User: The target is a TusA family sulfurtransferase, with this sequence: MAEIRVDCRGETCPVPLVEVRKALRKAEPGDVIEVVGTHPSSKREIPMAVDALGLELLAVEGTDTDWTIRIQR

The starting binder is this nanobody: EVQLLESGGGLVQPGGSLRLSCAASGFSFEYFSMSWVRQAPGKGPEWVSGISGSGGRTYYADSVKGRFTISRDNSKNTLYLQMNSLRAEDTAVYYCARGRLRSSDRLLLYRGQGTLVTVSS

The predicted pose of the binder on its target:
Amino acid sequence: MAEIRVDCRGETCPVPLVEVRKALRKAEPGDVIEVVGTHPSSKREIPMAVDALGLELLAVEGTDTDWTIRIQR
Amino acid sequence: EVQLLESGGGLVQPGGSLRLSCAASGFSFEYFSMSWVRQAPGKGPEWVSGISGSGGRTYYADSVKGRFTISRDNSKNTLYLQMNSLRAEDTAVYYCARGRLRSSDRLLLYRGQGTLVTVSS
Repeated sequence: MAEIRVDCRGETCPVPLVEVRKALRKAEPGDVIEVVGTHPSSKREIPMAVDALGLELLAVEGTDTDWTIRIQR
Repeated sequence: EVQLLESGGGLVQPGGSLRLSCAASGFSFEYFSMSWVRQAPGKGPEWVSGISGSGGRTYYADSVKGRFTISRDNSKNTLYLQMNSLRAEDTAVYYCARGRLRSSDRLLLYRGQGTLVTVSS
């Protein structure tokens, strides 16, 4: 089990979602992906994508412009 | 702050029905999978049912499949468990929990105080 950090601070859509999907493809079952970012739309979009993939969202923290999302692979 | 408040428990005869509710606040309810977990006297927590954030996916333990129905109303930040055909072994404190996964550590992280369901003649 590993934690994989994806740093998307300063990035706008679609980059944060693209990077999350890449990290999820590389992750092994049991890994946790921690995404950090500053784009408000990505803070909303990533949770919806995680739900659509049937994966579990562990946390969404911070403000719309300085947020952390944790995903269970 | 994550707050979960369960209600709807009570005393019911075998074969009866109850509907449990869980009021959620302090987080974006619609983003998170939710679960019901129960704990019978003298036993460890048992995951009962889970539901995805959108409600499009539902999951049940084999012991309750076909008898219990999990649902959610994201406009009211409320999780439900419809329990039909209740049996004595369903007697437990029922907890609402944030998360789908059955890990005991994770199930204890965000849960309410529970509501007691007693199934007895």

How does it sit on the target?

Reply: Every structure and outcome here comes from computation, not from measurement. Residues are numbered sequentially along each chain, without an antibody numbering scheme.

The nanobody covers a helix, the following loop and a strand. In CDR1, Y31 rests against target P47 and L57, and F32 against target L57, A59 and V60. In CDR2, G53 and S54 hydrogen-bond to target D51, while R57 bonds to the backbone of target D51 and A52. In CDR3, R98 bonds to the backbone of target L58. Nearby R100 bonds to the backbone of target G54 and, through its own backbone, to target E56.

User: Taking the best design so far as the parent sequence at each step, is binding tighter or looser after S28T+Y31F+L109A?

Reply: Much tighter, by prediction, and this becomes the parent sequence. Binder F31 keeps the tyrosine's contacts with target P47 and L57 and adds R44. Without its hydroxyl, the ring may fit these nonpolar surfaces better, including the arginine's carbon chain. Binder positions 28 and 109 have no lasting target contact before or after, but the substitutions come together, so none can take sole credit.

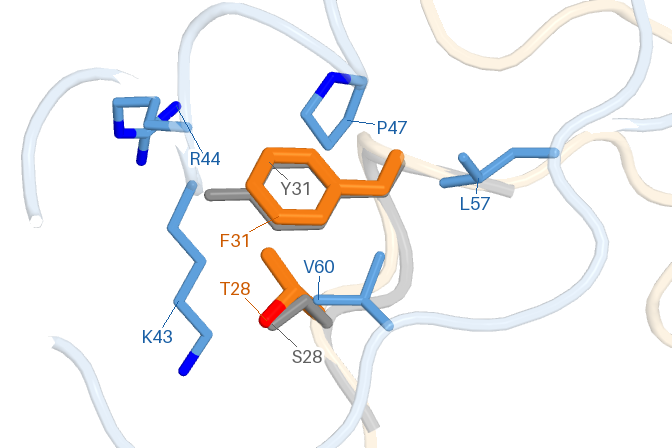
Y31F and S28T, with old side chains in gray, new ones in orange, and target residues including R44, P47 and L57 in blue. Here and below, any dashes link polar atoms that lie close in one sampled model; some don't hold up in repeat predictions, and the text doesn't count them.

User: Imagine a version differing from the parent sequence only by S52R+G53R+R98K. How would its affinity compare?

Reply: Its predicted affinity is far lower, and it has no reliable placement on the target. In the parent, binder S52 grazes target D51, the G53 backbone bonds to that aspartate, and R98 only brushes target L58. Arginines beside an acid sound attractive, but they may be too bulky for so close an approach.

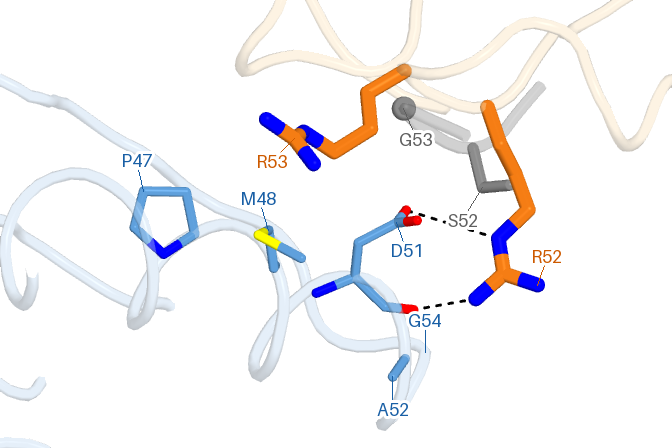
G53R and S52R, shown with target D51, A52 and G54.

User: Would R57Q make the binder better?

Reply: Probably not; predicted binding is weaker. Binder R57 bonds to the backbone of target D51 and A52 and lies against G54, whereas glutamine holds no steady contact. Binder F31 also loses target L57. The shorter, neutral side chain probably cannot reach the carbonyls at the helix end.

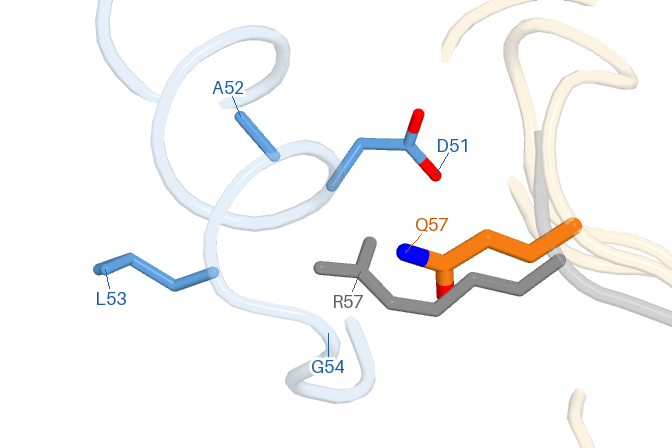
R57Q beside target D51, A52, L53 and G54.

User: Tighter or looser after E30D+S54K+R106I?

Reply: Far looser in the prediction, with no dependable bound arrangement. In the parent, binder E30 forms a salt bridge with target R44, S54 bonds to target D51 through backbone and side chain, and R106 skims target L58 and Q72. A shorter acid could strain the bridge, and lysine lacks the serine's hydroxyl, though the individual effects cannot be separated.

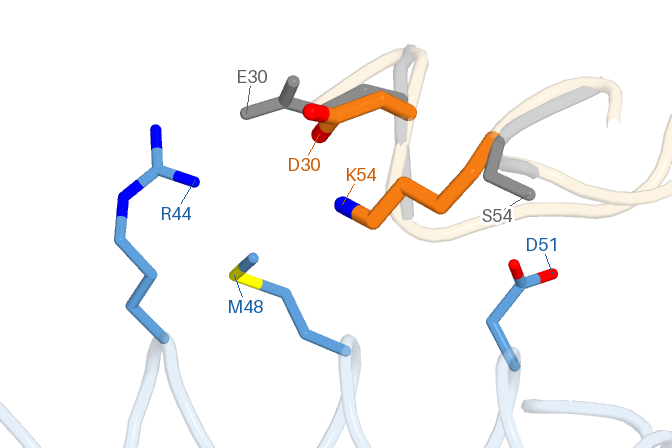
S54K and E30D laid onto the earlier design's pose, with target R44, M48 and D51.

User: Suppose the only change is G53W. How does affinity compare?

Reply: It is expected to be far lower, and the complex becomes uncertain. Binder G53 brings its backbone close enough to hydrogen-bond with target D51. A large indole probably obstructs that approach or distorts a turn that relies on glycine's flexibility.

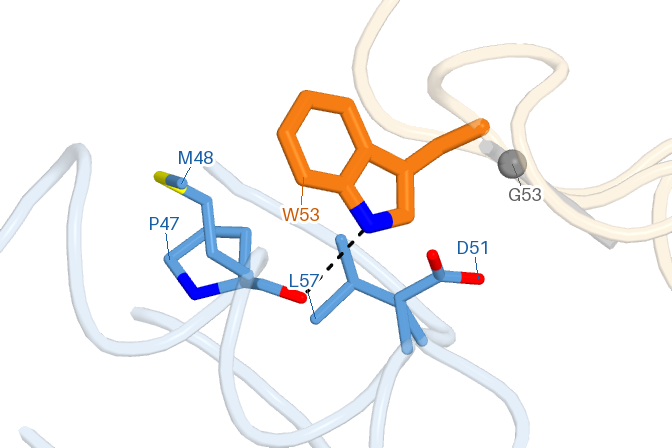
G53W with target P47, M48, D51 and L57.

User: Would F32I+S52R+L107Y improve the binder?

Reply: Probably not; it looks far worse, with no convincing binding mode predicted. Binder F32 normally spreads across target L57, A59 and V60, a patch that branched isoleucine may cover poorly. Arginine could also crowd the spot where binder S52 just meets target D51. Binder L107 has no regular contact to lose.

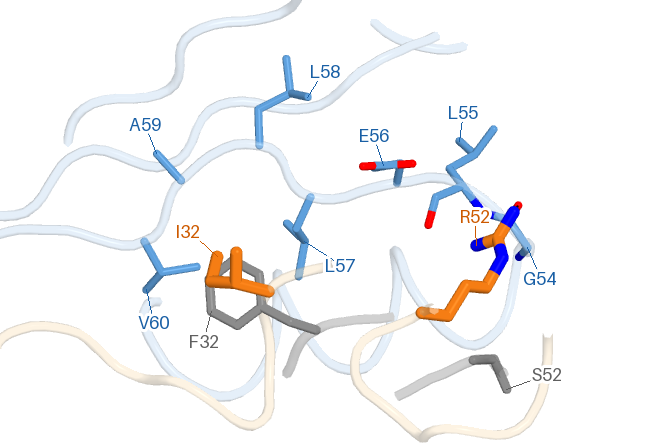
F32I and S52R with the target stretch from G54 to V60.

User: Is binding tighter or looser with G53R alone?

Reply: Predicted binding is much looser, and the nanobody has no settled position. Even a charge complementary to target D51 cannot stand in for glycine and its backbone bond. Since tryptophan fails too, the likely requirement at binder position 53 is small size or backbone freedom.

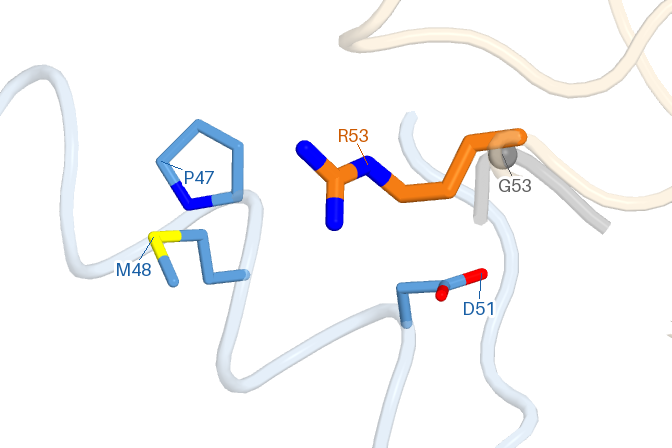
G53R near target P47, M48 and D51.

User: Picture the parent sequence with S52D+R57K+R98E. What happens to affinity?

Reply: Computed affinity drops sharply, leaving no trustworthy pose. Binder S52 and R98 lightly touch target D51 and L58 respectively, while R57 bonds to the helix end. The new acids may be repelled by a surface carrying target D51 and E56, and lysine cannot reproduce arginine's hydrogen-bonding geometry.

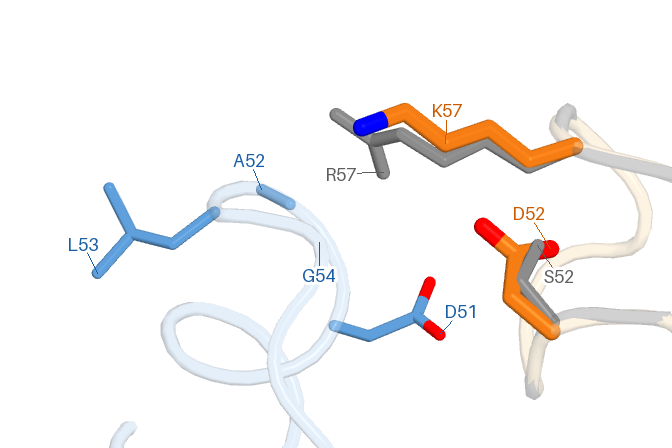
R57K and S52D overlaid on the earlier design's pose, with target D51 through G54.

User: Would R100H make it better?

Reply: Probably, yes. Predicted binding improves, and R100H joins the parent sequence. Binder H100 keeps the backbone hydrogen bond to target E56 but gives up arginine's bond to the backbone of target G54. That side-chain bond appears dispensable, although the contacts do not explain the gain.

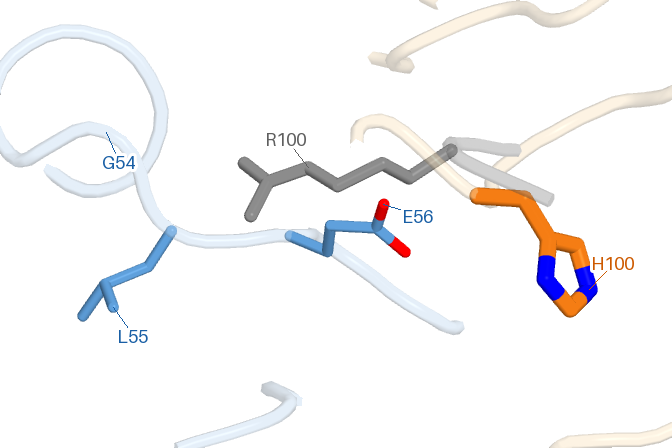
R100H alongside target G54, L55 and E56.

User: Tighter or looser after R102H?

Reply: Much looser, as modelled. In the current parent, binder R102 bonds to the backbone of target G54. Histidine makes no persistent contact, and the salt bridge between binder R106 and target E56 disappears too. The long arginine may therefore anchor CDR3 in a way that positions its neighbors.

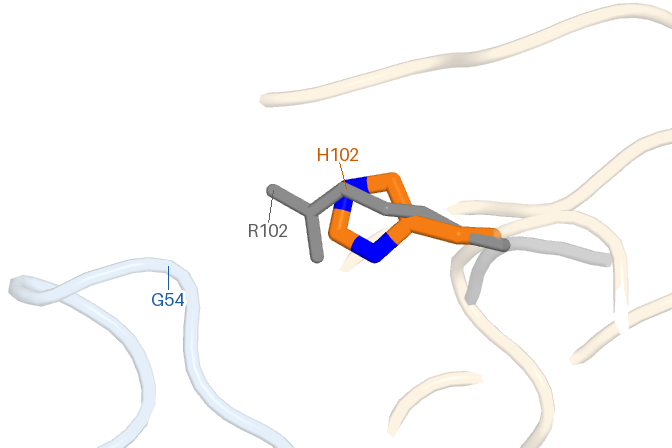
R102H with target G54.

User: How would a version carrying just F32V compare in affinity?

Reply: It is predicted to bind far more weakly, without a well-defined pose. Valine is hydrophobic, but probably too short to span target L57, A59 and V60 as the binder's phenyl ring does. This single substitution suggests that the patch needs size and shape as well as nonpolar character.

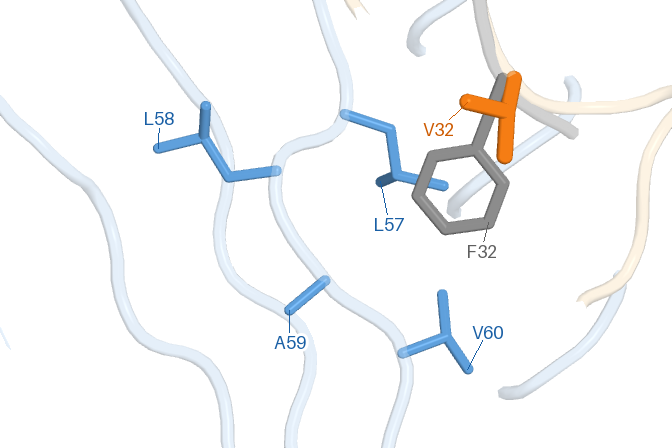
F32V placed on the earlier design's pose, with target L57 through V60.

User: Would S33Y help?

Reply: Probably not; the prediction is far worse and the binding mode unclear. Binder S33 makes only glancing contact with target E56. Light contact need not mean spare room, and a tyrosine ring may collide with the target strand or the binder's own loops.

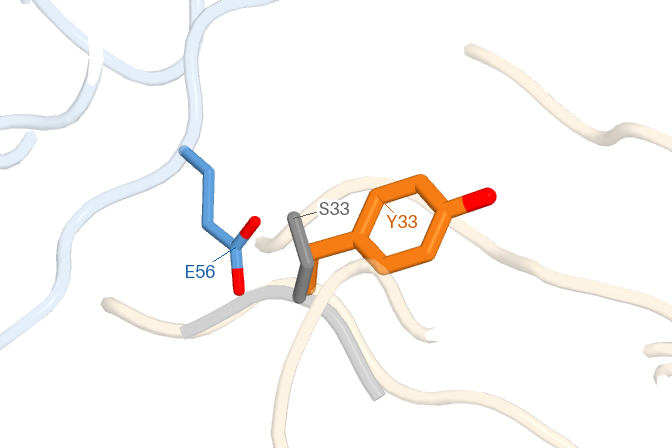
S33Y next to target E56.

User: Does R98L tighten or loosen binding?

Reply: It loosens predicted binding greatly, and no credible complex emerges. In this parent, binder R98 hydrogen-bonds to the backbone of target L58. A leucine side chain cannot make that bond, so the substitution probably removes an anchor on the strand.

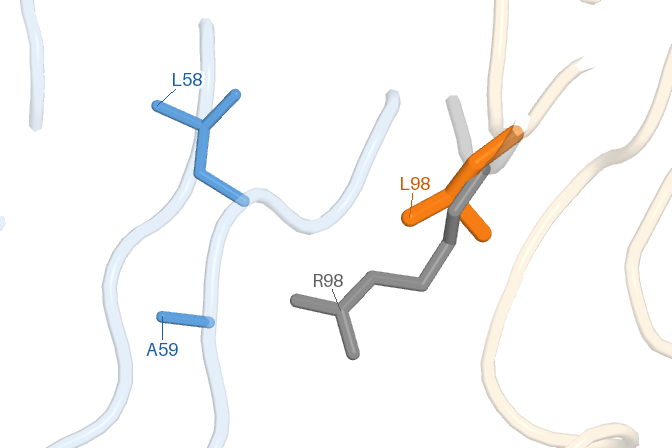
R98L with target L58 and A59.

User: Imagine F32E+S33K+R57L on the parent sequence. Where does affinity land?

Reply: Far lower, according to the prediction, with the placement unresolved. Binder F32 gives way to a charge facing nonpolar target L57, A59 and V60, and leucine cannot keep binder R57's bond to the target A52 backbone. Any attraction between the new K33 and target E56 is apparently insufficient to compensate.

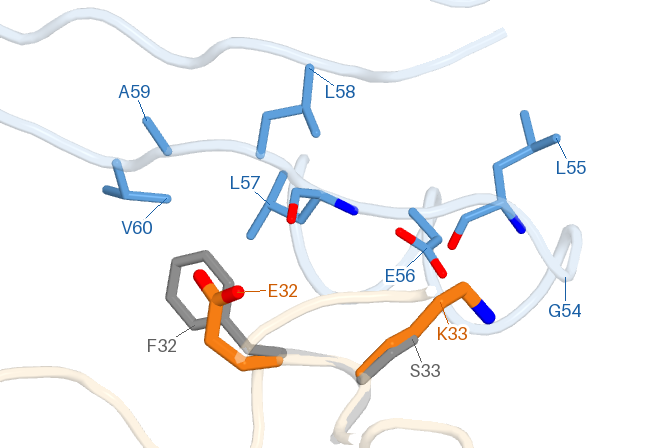
F32E and S33K superimposed on the earlier design's pose, with target G54 through V60.

User: Would R106H give a better binder?

Reply: Probably not; modelled binding is much weaker, with no reliable orientation. Binder R106 forms a salt bridge with target E56 in the parent. Histidine is shorter and mostly uncharged at neutral pH, so it probably lacks both the reach and the charge for that pairing.

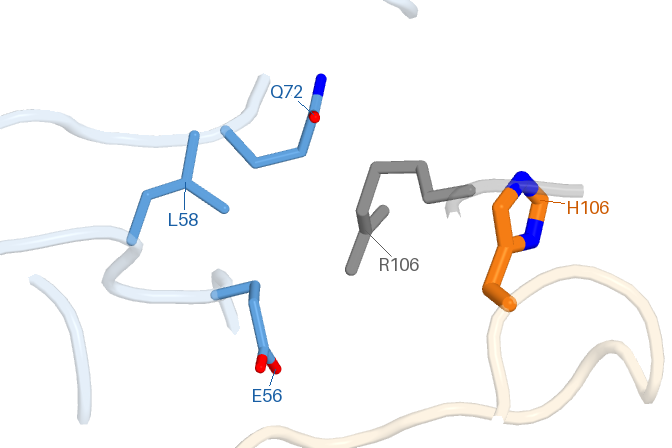
R106H near target E56, L58 and Q72.

User: Tighter or looser with L101R?

Reply: Far looser, by prediction. Binder L101 lies against target E56 and bonds to it through the backbone, whereas arginine hardly meets it. Binder H100 gains contact with E56, but R102 loses its bond to target G54. Leucine's fit seems to matter more here than another positive charge near the acid.

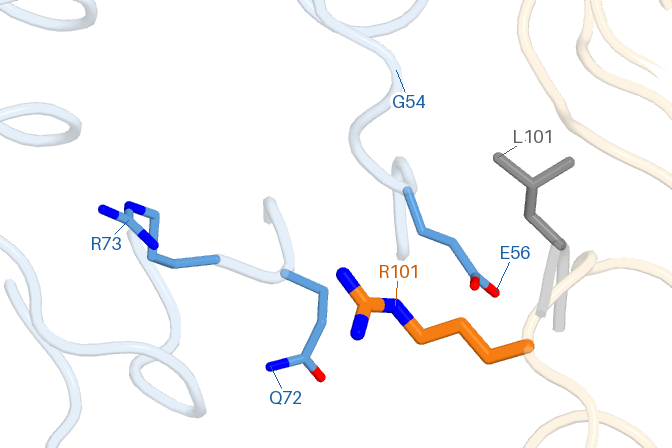
L101R with target G54, E56, Q72 and R73.

User: Consider a version with F31Y+S52K+R57S. How does its affinity compare?

Reply: Expected affinity is much lower, despite several new contacts. Binder K52 presses against target D51, which serine only grazes, and bonds to the A52 backbone, while binder L101 gains target G54. Binder Y31 keeps target P47 and trades R44 for V60.

However, binder S57 loses arginine's hold on target A52 and G54, binder F32 loses target V60, and the bridge from binder R106 to target E56 breaks. The interface appears to shift, with the additions failing to repay the losses.

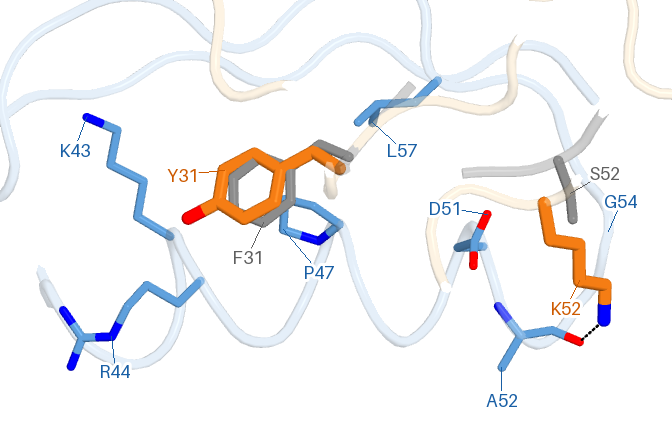
F31Y and S52K with target residues including R44, P47, D51 and A52.

User: Would F32M+S33N+R57F be an improvement?

Reply: Probably not; it is predicted to be far worse, with no clear bound position. Flexible methionine replaces the binder's ring on target L57, A59 and V60, asparagine adds bulk near target E56, and phenylalanine cannot supply arginine's bond to target A52. Any of these could contribute.

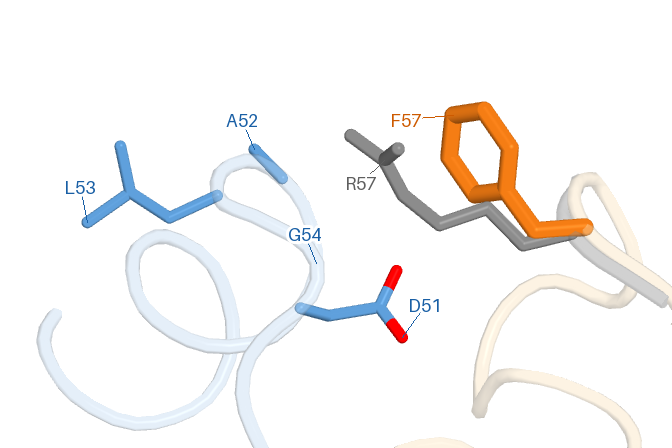
R57F mapped onto the earlier design's pose, with target D51 through G54.

User: Which design comes out best overall?

Reply: The one carrying S28T+Y31F+R100H+L109A, which is predicted to bind far better than the start and has a confidently modelled interface.

Its sequence is: EVQLLESGGGLVQPGGSLRLSCAASGFTFEFFSMSWVRQAPGKGPEWVSGISGSGGRTYYADSVKGRFTISRDNSKNTLYLQMNSLRAEDTAVYYCARGHLRSSDRLLAYRGQGTLVTVSS

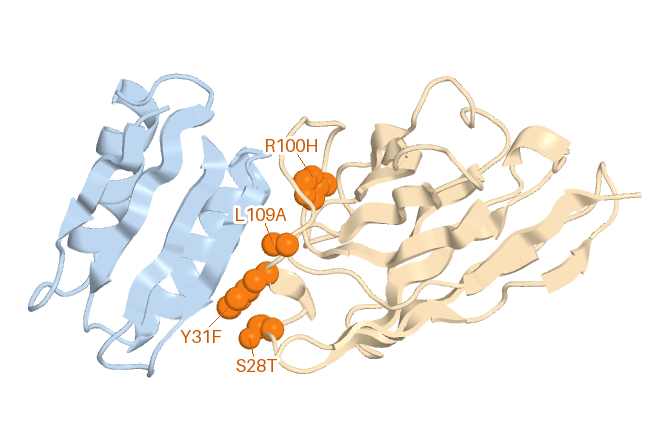
The whole final complex, with the target pale blue, the binder pale orange and side chains that differ from the start as orange spheres.

User: What does this target want from a binder?

Reply: The predictions favor aromatic packing from CDR1, with F32 across target L57, A59 and V60, and F31 against target R44 and P47, although the benefit of F31 is never isolated. Around target D51, they favor a compact CDR2, with glycine at 53 and the hydrogen bonds of S54. Binder R57 supplies the reach to the target A52 backbone.

In CDR3, they favor arginines with specific partners: R98 for the target L58 backbone, R102 for the target G54 backbone, and R106 for the charge of target E56. Binder H100 and L101 hold E56 through their backbones, and both fare better than arginine in those places.

The predictions argue against bulk at binder positions 33 and 53, shrinking F32, and replacing the anchoring arginines. They also discourage adding positive charge merely because a target acid is close, since reach and fit appear to decide whether that charge helps.